Side-chain changes in a minibinder against a BolA family regulator

The binder covered a surface where helices lay beside a stretch of β-sheet, presenting exposed leucines and backbone groups open to hydrogen bonding. This surface belonged to a BolA family transcriptional regulator from a Deltaproteobacteria bacterium. All structures and binding outcomes here were computational predictions, and none was measured.

Target sequence: MITPEEIKETLAKVLPASLIETQDLTGGGDHWQVIIVSPAFEGRGLLEQQRMVNDALKEAMNSERIHALTMKLYTPAQWEKLGS

Starting binder, 87 residues: MSDMEKLMINIVLQDIMNLANEKVASKKDKEEVLKKTDELGKLINMGKAKGFRKEVIETLEDIISKAEKYKFPPETIQKLKEVKALV

Modelled complex:
Amino acid sequence: MITPEEIKETLAKVLPASLIETQDLTGGGDHWQVIIVSPAFEGRGLLEQQRMVNDALKEAMNSERIHALTMKLYTPAQWEKLGS
Amino acid sequence: MSDMEKLMINIVLQDIMNLANEKVASKKDKEEVLKKTDELGKLINMGKAKGFRKEVIETLEDIISKAEKYKFPPETIQKLKEVKALV
């Protein structure tokens, strides 16, 4: 089982982020939602952004400690528009 | 096209990508993909994909590939392909 702290720490090692939020969608520790706001996403398409996150969590995904991952990915500019 | 309009398309695309990545899609998830794909088609018909059509097309190609791999209903796959052709 993986913890929200382990997910956040793993992502923070490879992504500069103004926000990393995690949510256990099932309560079983196997299906997670992450919201990531990162300047590293600027100028990159959605597929590349998803690849960056999947690569960062690759070990946890391959070991099936994360069974499913829902991602909501934003640049800081996009995130600011959502908060307006 | 405004930055808000691009964000609207990005959000809908992410919703579809997340639903299509599920290895075993529930009936509700399959219905939600169809609903979100219809919503995307409306945004594209309003010209909101102008300026980032390549990103939208590439993302839809990935979604279609996963929907085929995970055996989504043929009508859902067909709708995704129709919306891709609109871009």
């Amino acid at each position: 089982m993986i913890t929200p702290e382990e997910i956040k720490e793993t992502l923070a090692k490879v992504l500069p982020a103004s926000l990393i939020e995690t949510q256990d969608l099932t309560g079983g520790g196997d299906h997670w939602q992450v919201i990531i706001v990162s300047p590293a996403f600027e100028g990159r398409g959605l597929l590349e952004q998803q690849r960056m996150v999947n690569d960062a969590l690759k070990e946890a995904m391959n070991s099936e400690r994360i069974h499913a991952l829902t991602m909501k990915l934003y640049t800081p500019a996009q995130w600011e528009k959502l908060g307006s | 096209m405004s930055d808000m309009e691009k964000l609207m398309i990005n959000i809908v695309l992410q919703d579809i990508m997340n639903l299509a990545n599920e290895k075993v899609a529930s009936k509700k998830d399959k219905e939600e993909v169809l609903k979100k794909t219809d919503e995307l088609g409306k945004l594209i018909n309003m010209g909101k994909a102008k300026g980032f059509r390549k990103e939208v097309i590439e993302t839809l190609e990935d979604i279609i590939s996963k929907a085929e791999k995970y055996k989504f209903p043929p009508e859902t796959i067909q709708k995704l392909k129709e919306v891709k052709a609109l871009v």

At the start, the binder's first helix ran from target K81 and L82, past target L46, to the strand bearing target T70 through Y74. Its third helix met target G45, L46 and L47. Each round was compared with the parent sequence, the best design up to that point. Residues belong to the binder unless marked as the target's.

Round 1 made the change L13V in the first helix, where leucine had rested against target L46. Predicted binding was weaker. Valine kept that contact, but its shorter, β-branched side chain probably fitted less closely and suited the helix less well.

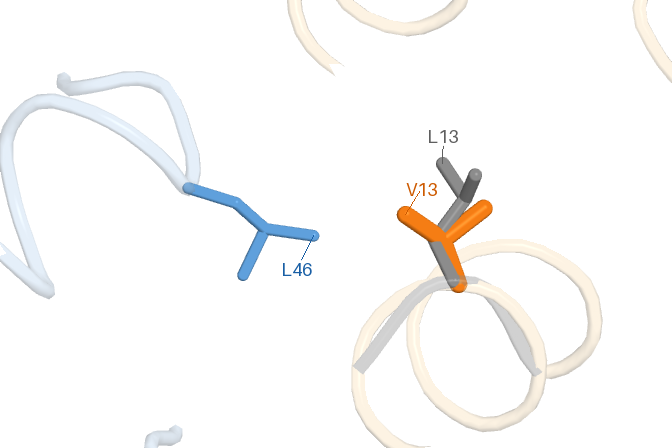
L13V beside target L46, with the old side chain gray, the new one orange and the target's residues blue. The close-ups each come from a single predicted structure, whose polar contacts are dashed; some don't hold up in repeat predictions, and the text doesn't count them.

Round 2 combined L13I, Q14S and E58K. L13 and Q14 had both leaned on target L46, with Q14 also contacting target L73 and hydrogen-bonding to its backbone; E58 had grazed target L47. The predicted loss was large, and no reliable bound arrangement emerged. Serine may have been too short to reach the strand, though no single change could be blamed.

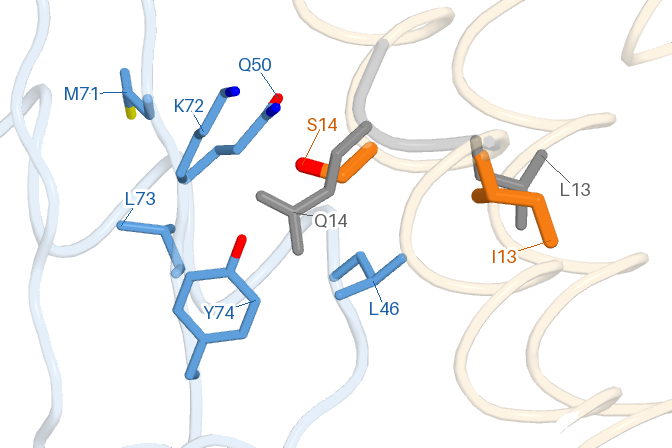
Q14S and L13I with target L46, Q50 and M71 through Y74.

Round 3 tried T37S, at a second-helix position without lasting target contact. The change was predicted to be neutral and was not kept. Serine likewise stayed off the interface.

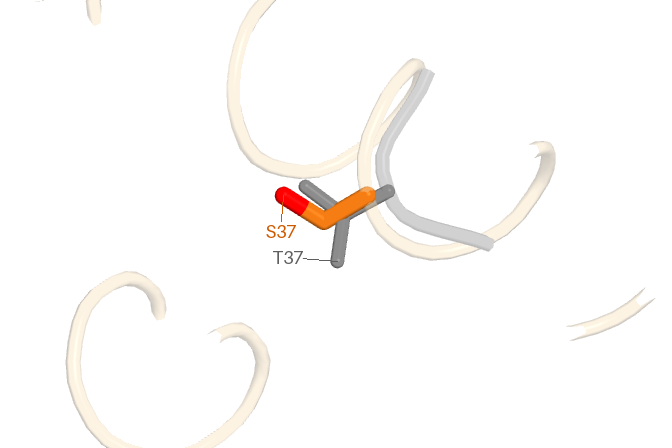
T37S, with no target residue near enough to be drawn.

Round 4 introduced T59V in the third helix, where threonine had brushed target L46 and L47. The modelled interaction got stronger, and V59 entered the parent sequence. Valine touched the same pair just as lightly. Exchanging a hydroxyl for a methyl may have suited the edge of this hydrophobic patch, or the binder's own core.

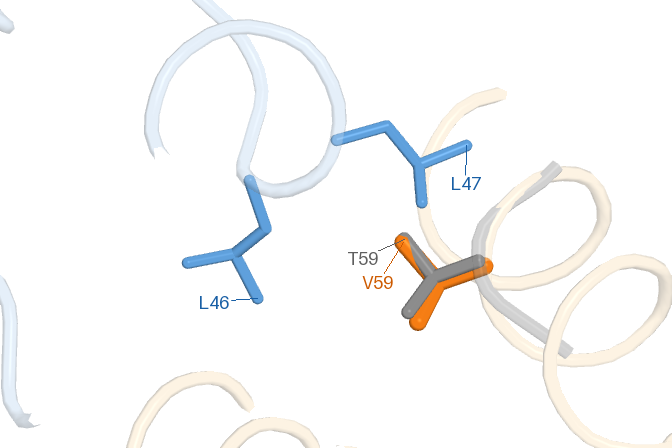
T59V near target L46 and L47.

Round 5 brought together L7Y, N10R and N18Y. L7 had lain against target Q78, K81 and L82, and N10 against target L46; N18 had contacted target T70 and hydrogen-bonded to the backbone of target M71. Predicted binding was much weaker, with the binder's placement uncertain. Three larger side chains plausibly crowded the contact face.

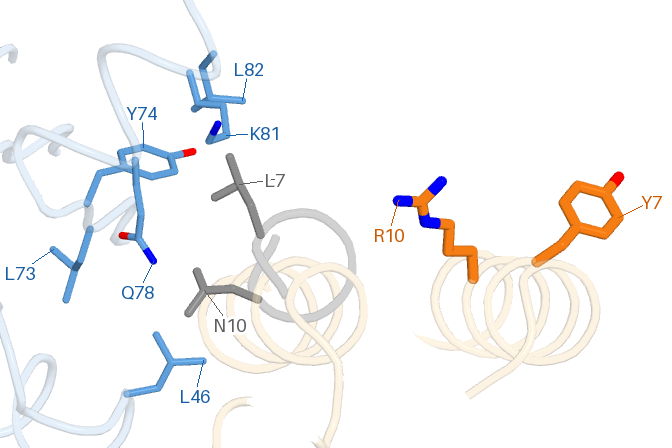
L7Y and N10R laid onto the earlier pose, near target L46, Y74, Q78, K81 and L82.

Round 6 tested N10L, N18H and E22Y. N10 had met target L46, N18 had held target T70 and M71, and E22 had skimmed target H31 and A68. The result was a predicted loss. L10 made only faint contacts, while H18 hydrogen-bonded to target T70, and both H18 and Y22 to the backbone of target L69. Elsewhere, new contacts included a salt bridge from D15 to target K72, but E55 and D62 lost their holds on target L46 and L47. The added bonds apparently did not repay the rearrangement.

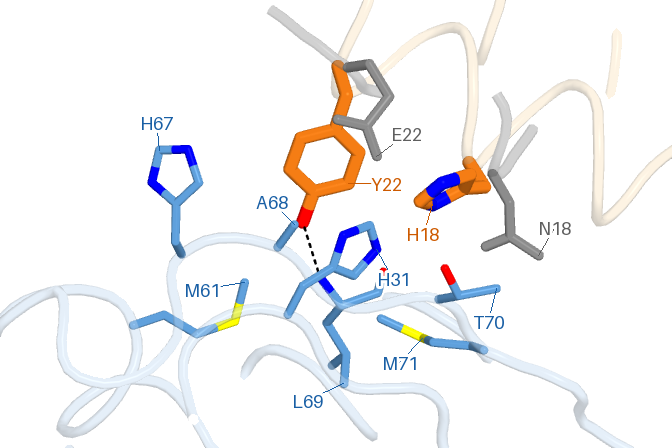
N18H and E22Y with target H31 and A68 through M71.

Round 7 made the changes D3Q, M17K and N18V. D3 had touched target K81, M17 had spanned target L46, L47 and Q50, and N18 had bonded to the target strand. The set was predicted to be strongly deleterious and gave no dependable complex. Lysine would have brought charge to the leucines, and valine's side chain could not hydrogen-bond; either may have contributed.

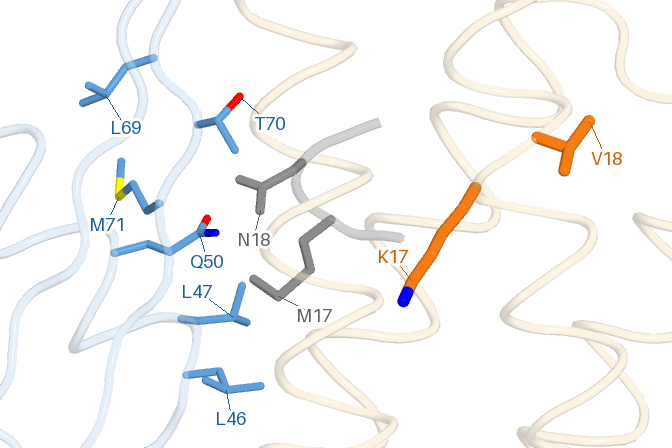
N18V and M17K laid onto the earlier pose, near target L46, L47, Q50, T70 and M71.

Round 8 joined M4E, L7Q and Q14G. M4 and L7 had covered the target helix around K81, while Q14 had bridged target L46 and L73. The modelled interaction got far weaker, and the binder could not be placed reliably. Reduced hydrophobic surface, a missing hydrogen bond and a helix-loosening glycine were all plausible causes.

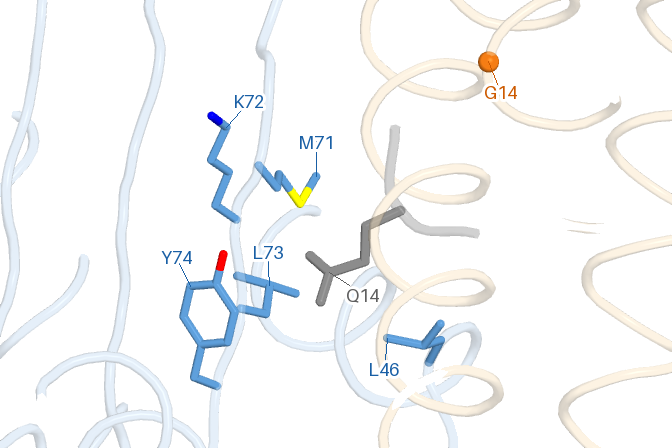
Q14G laid onto the earlier pose, beside target L46 and M71 through Y74.

Round 9 tried L13H, replacing the leucine that sat against target L46. A large predicted loss followed, without a trustworthy pose. Together with the valine result, this suggested that the site preferred both leucine's shape and its nonpolar character.

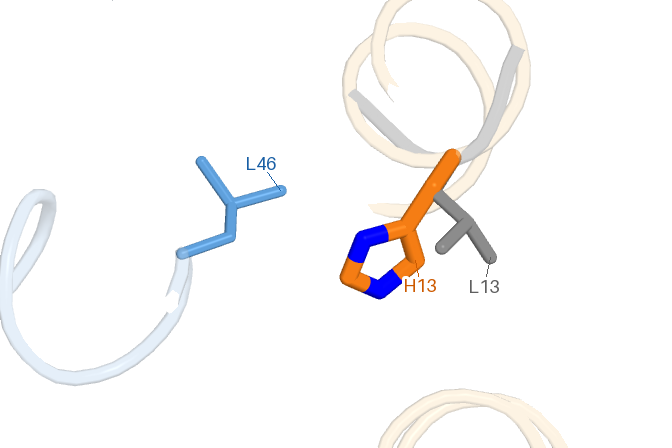
L13H next to target L46.

Round 10 introduced E22L, where glutamate had only just reached target H31 and A68. Predicted binding was about the same, so the parent sequence stood. Leucine touched those residues as lightly, and an added contact between N18 and target M71 brought no evident advantage.

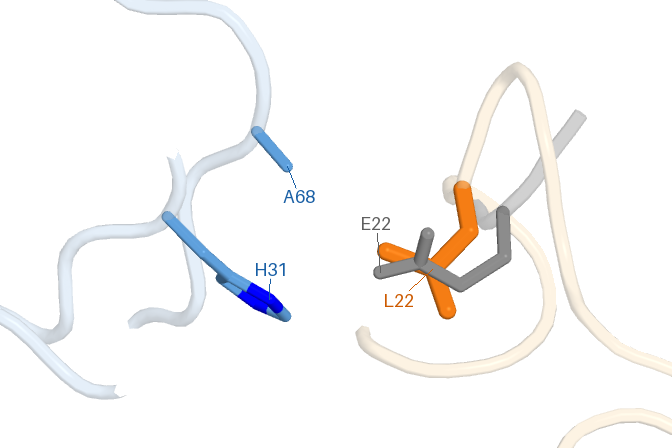
E22L with target H31 and A68.

Round 11 tested N10L alone, replacing the asparagine beside target L46. It was predicted to be beneficial and was carried forward. Leucine itself merely grazed target L46 and Q78, but I11 now met target Y74 and L82, and Q14 traded target L46 for target K72. E55 and D62 lost the same contacts as in round 6. The gain may have come from a shift in how the first helix sat, and it implicated N18H, E22Y or both in that earlier loss.

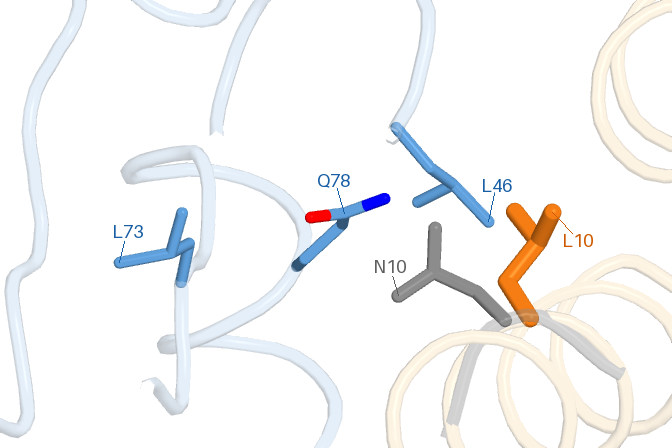
N10L among target L46, L73 and Q78.

Round 12 made the change N18D, where the amide had contacted target T70 and bonded to the backbone of target M71. Predicted binding was far weaker. Aspartate still touched target T70, and both it and D15 formed salt bridges with target K72, but the backbone bond vanished, as did a bond from N21 to target Q50. Asparagine can donate a hydrogen bond and aspartate normally cannot, which probably mattered more than the new charge pairs.

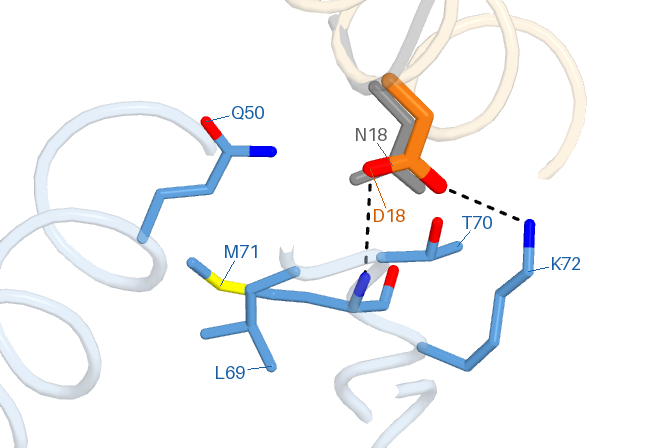
N18D with target Q50 and L69 through K72.

Round 13 combined L10N, E22L and G51D. L10 had brushed target L46 and Q78, while E22 and the loop residue G51 had no persistent target contact in this parent sequence. The outcome was a predicted gain, and all three changes were kept. L22 settled against target H31, N10 made only light contacts, Q14 returned to target L46, and I11 lost its recent contacts. The design differed from the neutral round 10 variant only by G51D, which pointed to that change in this background. D51 stayed off the target, so its contacts did not explain the benefit.

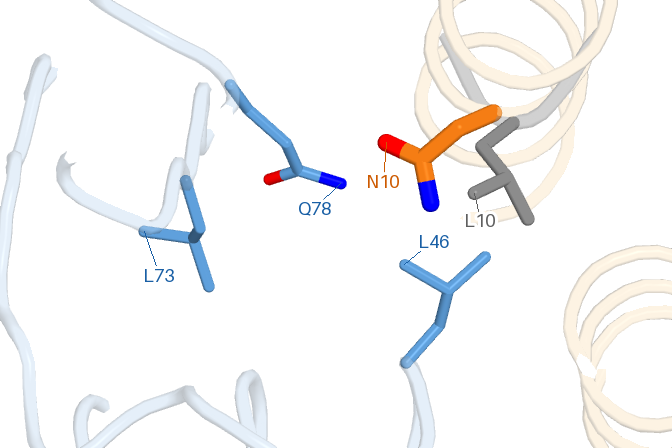
L10N near target L46, L73 and Q78.

Round 14 tried Q14F, M17H and D38F. Q14 had linked target L46 and L73, M17 had covered target L46, L47 and Q50, and D38, in the second helix, had hydrogen-bonded to the backbone of target L46 and L47. The modelled interaction got much weaker, leaving no credible pose. Neither phenylalanine side chain could supply those hydrogen bonds or the one Q14 had made, and rigid rings may have fitted poorly.

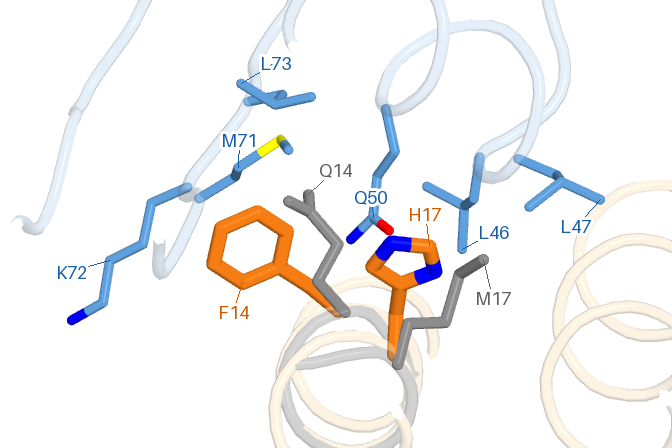
Q14F and M17H laid onto the earlier pose, near target L46, L47, Q50 and L73.

Round 15 introduced K35L in the second helix, where lysine had made no regular target contact. Predicted binding was essentially unchanged, and the change was dropped. Leucine skimmed target L47 and I11 regained target L82, contacts perhaps too peripheral to matter.

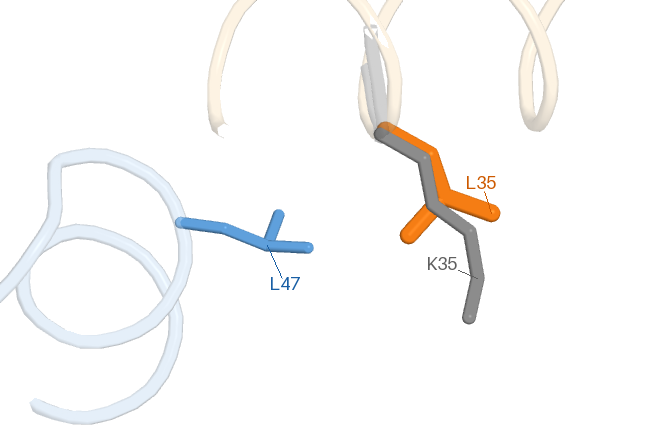
K35L beside target L47.

Round 16 tested D3E, L7E and Q14I. D3 had touched target K81, L7 had lain on target Q78, K81 and L82, and Q14 had met target L46 and bonded to the backbone of target L73. The predicted loss was large, with no reliable complex. Likely contributors were charge at a nonpolar contact and the removal of the glutamine amide.

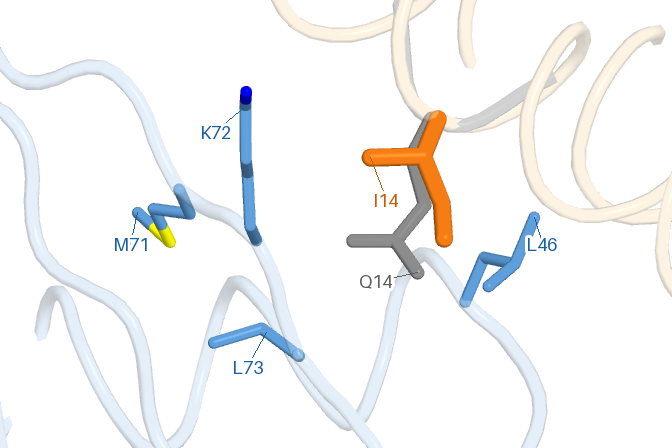
Q14I laid onto the earlier pose, near target L46 and M71 through L73.

The best design came from round 13. It carried E22L, G51D and T59V, its interface was modelled with confidence, and its predicted binding was far stronger than at the start.

Final binder: MSDMEKLMINIVLQDIMNLANLKVASKKDKEEVLKKTDELGKLINMGKAKDFRKEVIEVLEDIISKAEKYKFPPETIQKLKEVKALV

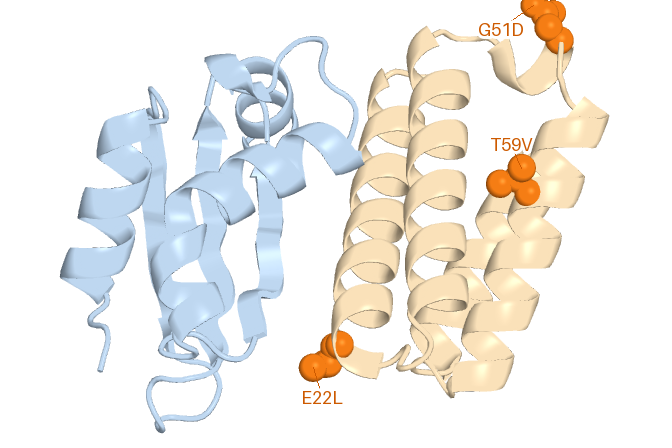
The final complex, with the target pale blue, the binder pale orange and the side chains that differ from the start as orange spheres.

The predictions favored a first helix that paired nonpolar cover with amides bonded to the target backbone. L13 and M17 covered the patch around target L46, L7 met the target helix around K81 alongside D3 and M4, and L22 reached target H31. Q14 and N18 bonded to target L73 and M71, while D38 bonded to the backbone of target L46 and L47 from the second helix. The evidence was clearest for leucine at 13 and a neutral amide at 18, since L7, Q14, M17 and D38 were changed only in combinations. Valine at 59 and aspartate at 51 helped with little or no direct contact, and position 10 accepted asparagine or leucine. The predictions disfavored shorter or polar replacements for L13, sets of changes that brought charge or bulky rings to the central contact face, and giving up a backbone hydrogen bond for salt bridges.